Nanobody design against a Maf-like protein

The target was a Maf-like protein: MKIMILGSMSFSKEMMAAKAELERLGHVVNLPCDIDLHLGDNNLIDDLEKDLEHCKENQILRRCFNLLSESDAVLLLNYPKNRIDGYVGTSSLMELGIAYHLNKKIFIMNQIPDARTHRWAHEINVMEPVIINKNLNLIK

The site was a mostly helical surface mixing hydrophobic and charged residues. The starting binder was a 116-residue nanobody: QVQLQESGGGLVQAGGSLRLSCVASGRSVSDNLMVWFRQAPGKERKFVAAIYKGVTLYAESVKGRFTISRDNAKNTVHLQMNSLKPEDTAVYYCHSYDEESKKGYWGKGTQVTVSS

All structures, and all judgments of whether an edit strengthened, weakened or maintained binding, came from computation rather than experiment. Numbering is sequential along each chain, not an antibody scheme.

Initially, binder Leu33 (CDR1), Val55 and Leu57 (CDR2) gathered around target Met16, while framework Phe37 and Phe47 covered target Asp36, Leu39 and Gly40. Each mutant was made by editing the best nanobody so far, the incumbent.

The mutant combining Leu33 to Asn and Gly104 to Arg was predicted to bind far worse than the start. It could not be placed reliably. Polar Asn may have suited target Met16 poorly, though the bulky Arg, where Gly had no stable contact, could also have interfered.

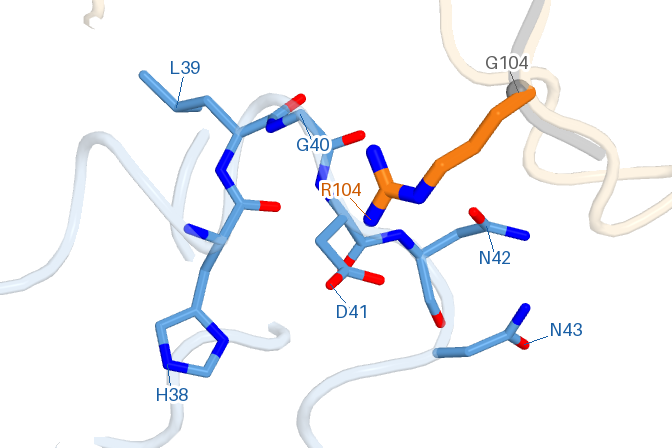
Gly104 to Arg, overlaid on the earlier pose near target His38 through Asn43, with old side chains gray, new ones orange and target residues blue. Each close-up shows one of several predicted models, with close polar atoms joined by dashes; the text goes by what most predictions agree on, which may be fewer bonds.

Val55 to Lys with Tyr97 to Trp sharply reduced predicted engagement, leaving no dependable pose. Val55 had rested on target Met16 and Ala20, a nonpolar patch probably unsuited to lysine, while Tyr97 had met target Asn42.

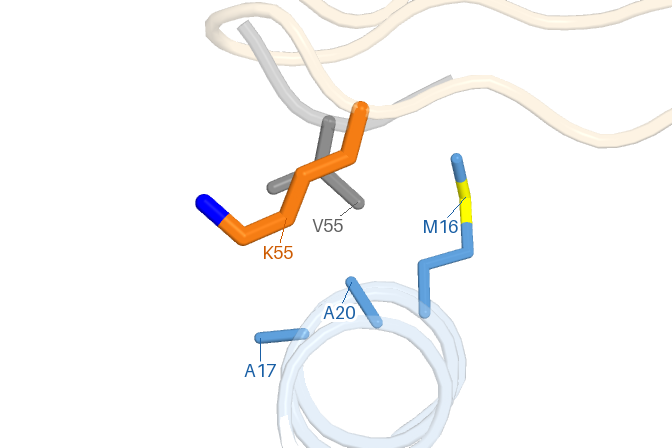
Val55 to Lys beside target Met16, Ala17 and Ala20.

With Glu99 to Leu and Ser101 to Thr, modelled binding rose, giving a new incumbent. Leu99 lay against target Lys13, which Glu had only grazed, perhaps exploiting lysine's hydrocarbon stem. Position 101 still made no lasting contact. The pose shifted, moving binder Tyr52 off target Lys13 and onto Ala17 and Ala20.

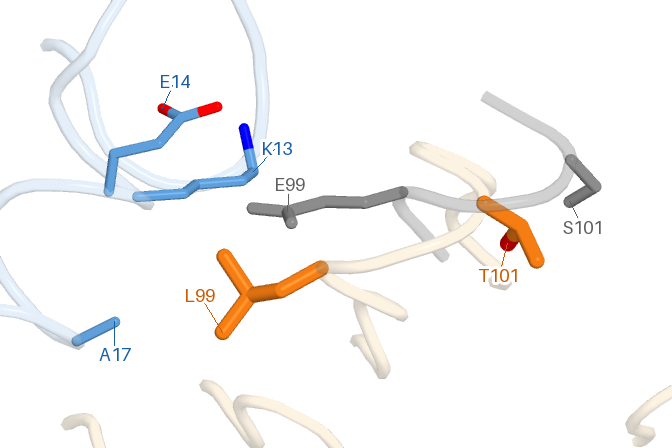
Glu99 to Leu and Ser101 to Thr near target Lys13, Glu14 and Ala17, with the old binder overlaid on the new pose.

After Tyr97 to Leu and Leu99 to Tyr, predicted affinity decreased. Both original residues had leaned on target Lys13. The swap gave no trustworthy pose, suggesting that ring and branched chain were not interchangeable.

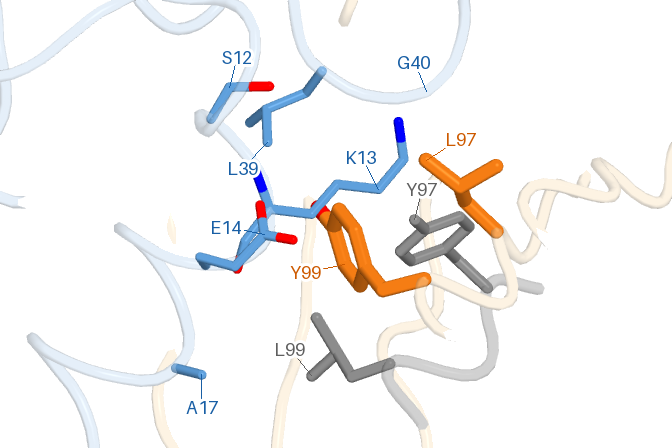
Tyr97 to Leu and Leu99 to Tyr, overlaid on the earlier pose near target Lys13, Glu14 and Ala17.

The mutant with Leu33 to Trp, Leu99 to Glu and Lys102 to Tyr looked far weaker than the incumbent in the model. Its placement was uncertain, but it removed Lys102's salt bridge to target Glu14 and altered both leucines touching target Lys13.

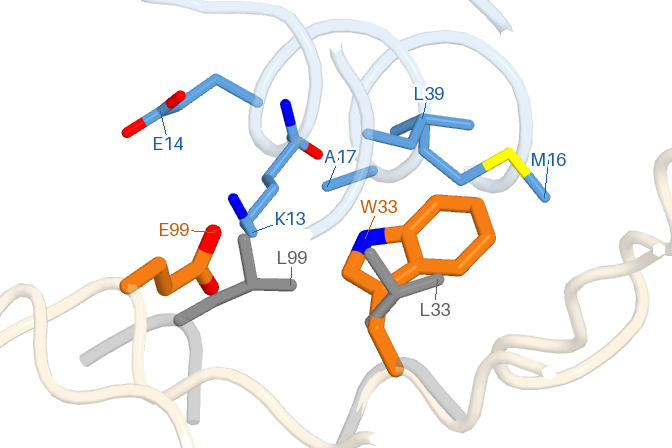
Leu33 to Trp and Leu99 to Glu, overlaid on the earlier pose near target Lys13, Glu14 and Met16.

Tyr52 to Glu with His95 to Lys greatly reduced computed engagement, and no clear pose emerged. A carboxylate presumably made a poor replacement for the ring covering target Met16, Ala17 and Ala20, and Lys95 may have repelled target Lys13.

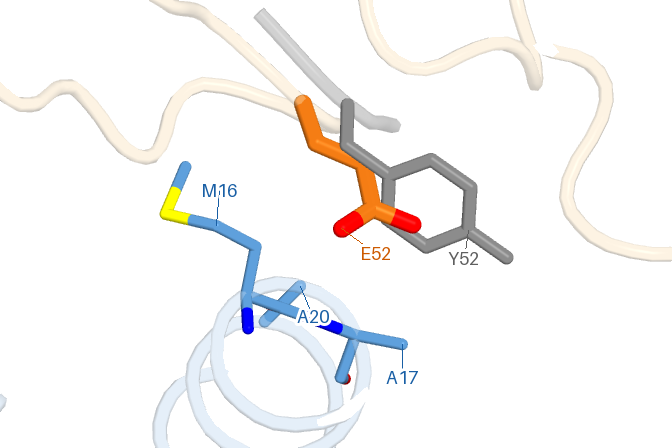
Tyr52 to Glu beside target Met16, Ala17 and Ala20.

When His95 to Asn and Lys103 to Glu were tried, modelled binding rose, and both were kept. Neither new residue touched the target consistently, so direct contacts did not explain the gain, although binder Leu57 now reached target Leu39.

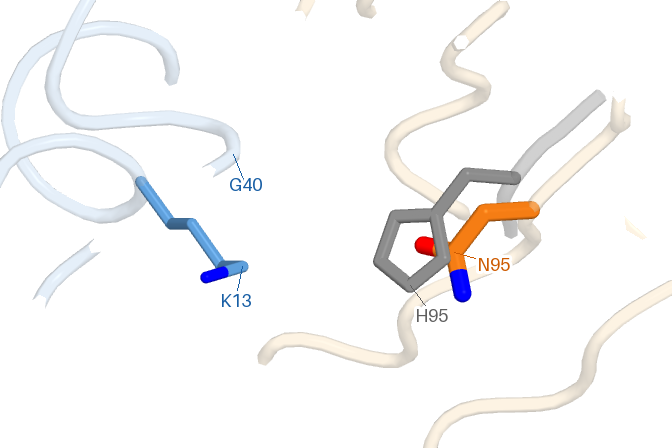
His95 to Asn near target Lys13 and Gly40.

Following Ala50 to Phe and Tyr52 to Phe, expected affinity fell steeply, without a reliable pose. Ala50 had just reached target Met16 and Leu39, so a ring there may have crowded the interface. Loss of the Tyr52 hydroxyl was not tested separately.

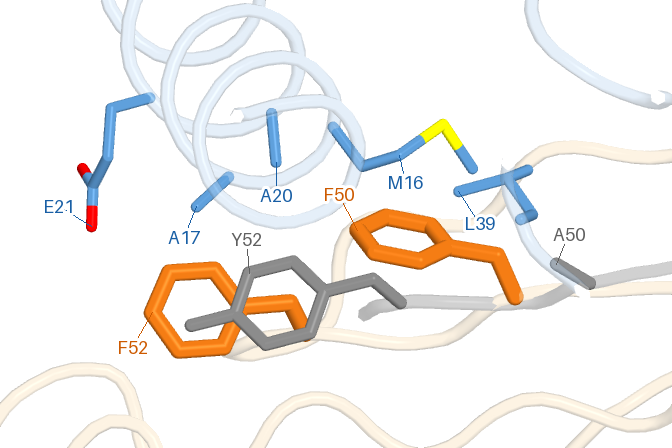
Ala50 to Phe and Tyr52 to Phe near target Met16, Ala17, Ala20 and Leu39.

The Tyr52 to Val, Val55 to Asp mutant was predicted to bind worse than the incumbent. Val52 retained target Met16 but lost Ala17 and Ala20. Asp55 formed a salt bridge with target Lys19 yet approached the like charge of Glu23, and binder Leu57 lost target Ile35 and Leu39.

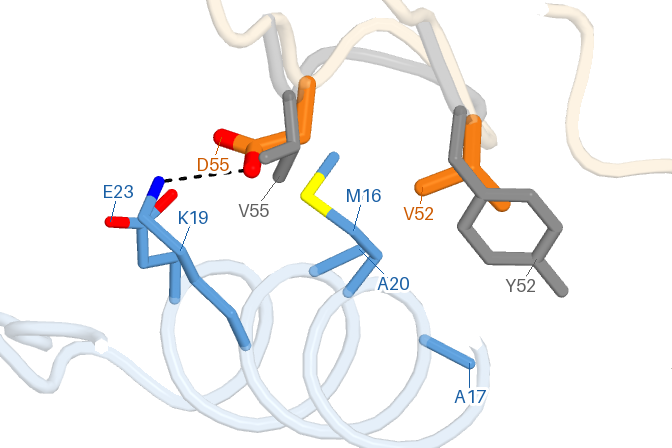
Tyr52 to Val and Val55 to Asp near target Met16, Lys19, Ala20 and Glu23.

Together, Tyr52 to Ile, Tyr97 to Gln and Leu99 to Glu severely reduced predicted engagement. No convincing pose remained, plausibly because two rings and a leucine lining the target helix from Lys13 to Ala20 went at once.

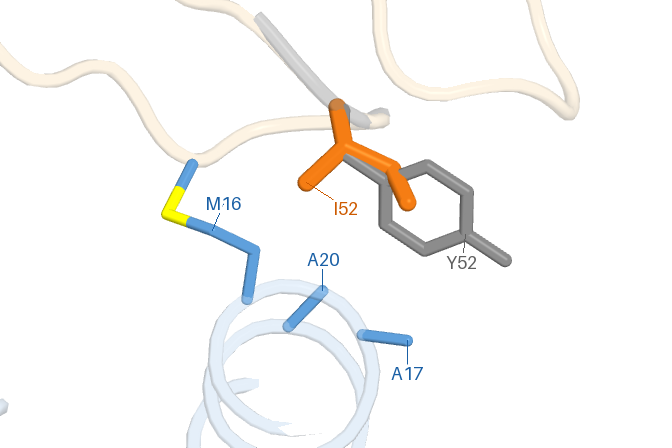
Tyr52 to Ile beside target Met16, Ala17 and Ala20.

With Tyr52 to Arg and Val55 to Ala, modelled binding dropped. The nanobody sat differently, Arg52 pairing with target Asp36 and Ala55 touching target Leu39. The new salt bridge apparently did not make up for their former packing around target Met16 and Ala20.

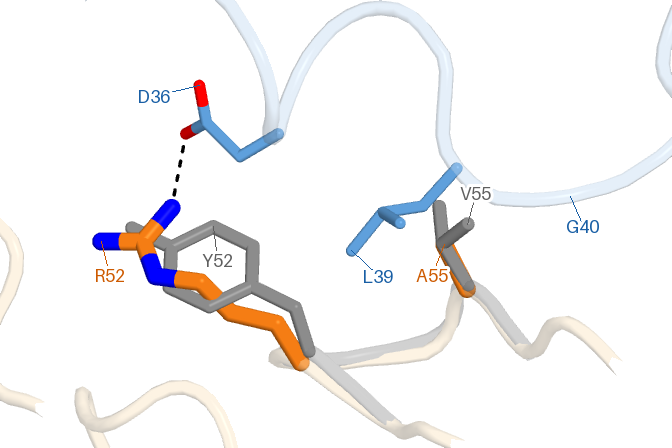
Tyr52 to Arg and Val55 to Ala near target Asp36, Leu39 and Gly40, with the old binder overlaid on the new pose.

After Tyr58 to Phe and Tyr97 to Phe, predicted affinity roughly held, and the incumbent stayed. Position 58 still skimmed target Asp36 and Phe97 still rested on target Lys13, suggesting that neither hydroxyl mattered much at this stage.

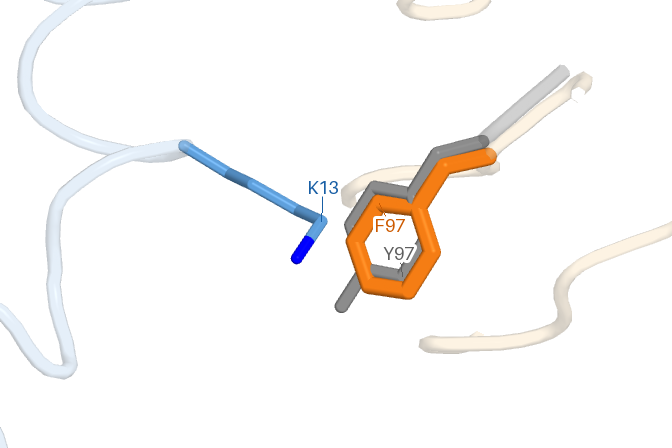
Tyr97 to Phe beside target Lys13.

The Leu33 to Val, Ala59 to Gly mutant looked like a better binder in the model and became the incumbent. Val33 kept target Lys13 but released Met16, while position 59 still only brushed target Asp36. The smaller residues may have let the loops settle: binder Tyr97 gained a hydrogen bond to target Glu14, Leu57 reached target Leu31, and Leu99 reached target Ala17.

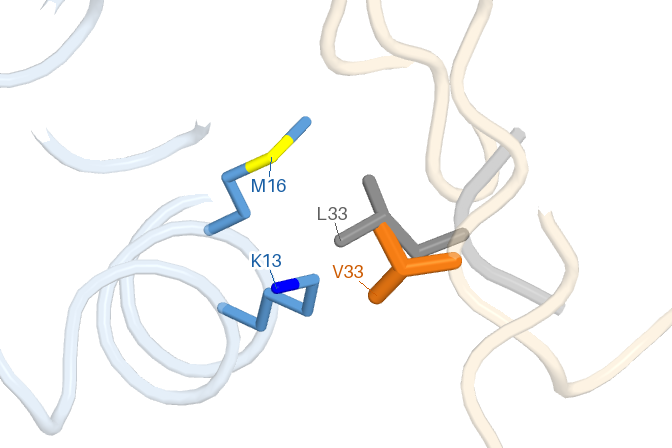
Leu33 to Val beside target Lys13 and Met16.

Gly54 to Thr, Gly59 to Ala and Gly104 to Asp improved predicted engagement, and all were carried forward. Asp104 formed a salt bridge with target Lys13, a plausible contributor that was not isolated. Thr54 lightly touched target Ala20 and Glu23, and the restored Ala59 grazed target Asp36.

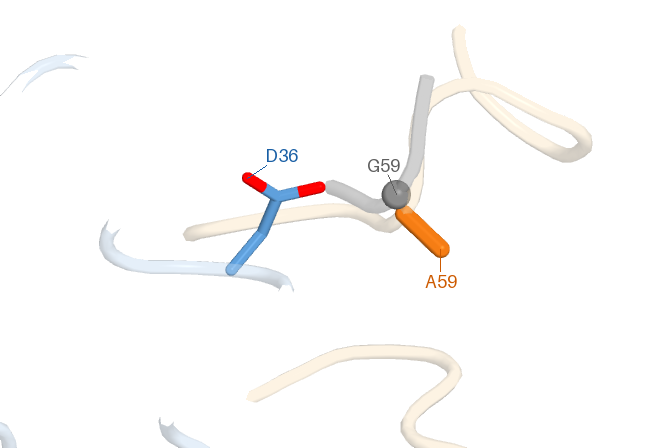
Gly59 to Ala beside target Asp36.

When Tyr58 to Met and Leu99 to Met were tried, computed binding dropped. Position 58 remained peripheral. Met99 kept target Glu14 but traded Ala17 for Lys13, and binder Tyr97 lost its packing against Glu14. Branched leucine perhaps fitted this helix surface better.

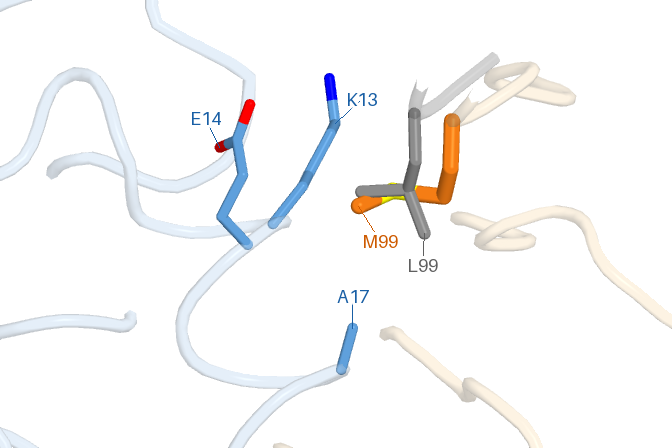
Leu99 to Met beside target Lys13, Glu14 and Ala17.

As a result of Tyr52 to Gly and Thr54 to Met, predicted affinity fell sharply. Gly52 hardly reached target Met16 and gave up Ala17 and Ala20. New contacts, Met54 with target Arg24 and a salt bridge from binder Glu44 to target Lys50, apparently could not compensate.

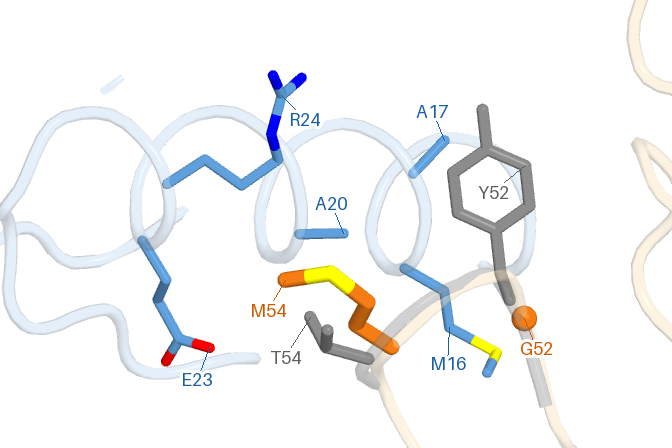
Tyr52 to Gly and Thr54 to Met near target Met16, Ala17, Ala20 and Arg24.

The Tyr97 to Glu, Leu99 to Phe mutant was expected to bind worse than the incumbent. Both positions lost target Glu14, including the hydrogen bond. Glu97 paired with target Lys13, but binder Asp104 no longer did, so one salt bridge merely replaced another.

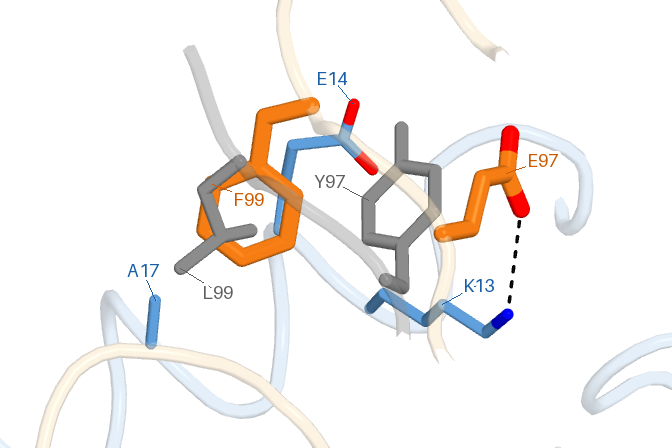
Tyr97 to Glu and Leu99 to Phe beside target Lys13, Glu14 and Ala17.

Val55 to Asp with Leu57 to Val greatly reduced modelled engagement. Asp55 again paired with target Lys19 at the price of nearing Glu23. The shorter Val57 touched target Met16, Asp36 and Leu39 but lost Leu31 and Ile35, probably leaving that hydrophobic patch underfilled.

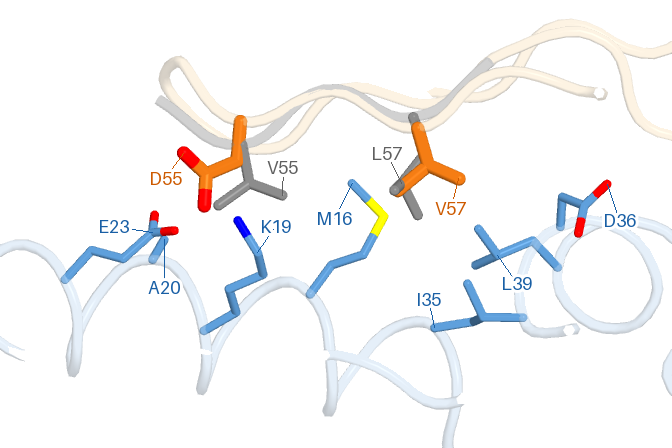
Val55 to Asp and Leu57 to Val near target Met16, Lys19, Glu23, Ile35 and Leu39.

The best design carried Leu33 to Val, Gly54 to Thr, His95 to Asn, Glu99 to Leu, Ser101 to Thr, Lys103 to Glu and Gly104 to Asp. It was predicted to bind far better than the start, through a confidently modelled interface. Its sequence was: QVQLQESGGGLVQAGGSLRLSCVASGRSVSDNVMVWFRQAPGKERKFVAAIYKTVTLYAESVKGRFTISRDNAKNTVHLQMNSLKPEDTAVYYCNSYDLETKEDYWGKGTQVTVSS

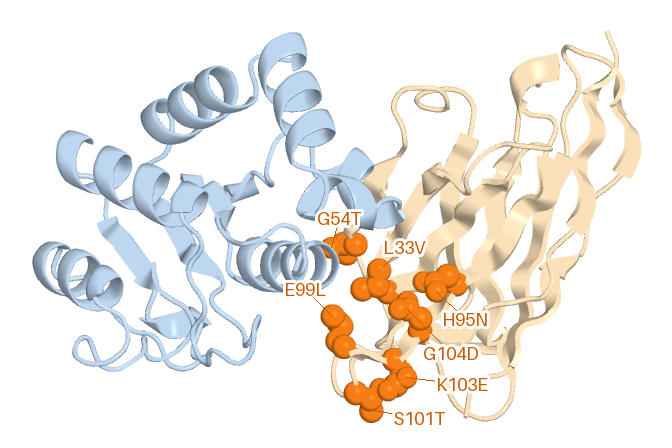
The final complex, with the target pale blue, the binder pale orange and side chains differing from the start as orange spheres.

The predictions favored a hydrophobic CDR2 around target Met16: small Ala50, aromatic Tyr52 extending over target Ala17 and Ala20, uncharged Val55, and Leu57 long enough to reach target Leu31 and Ile35. Framework Phe37 and Phe47 covered the neighboring helix. Around target Lys13, Glu14 and Ala17, they favored packing from binder Val33, Tyr97 and Leu99, a hydrogen bond from Tyr97, and complementary charges, with binder Asp104 facing Lys13 and Lys102 facing Glu14.

Because edits came in groups, these preferences remained inferences. The changes to avoid appeared to be replacing Tyr52 or Leu99, adding bulk at 33 or 50, putting charge at 55, shortening Leu57, removing the ring at 97, and giving up hydrophobic packing to gain a salt bridge.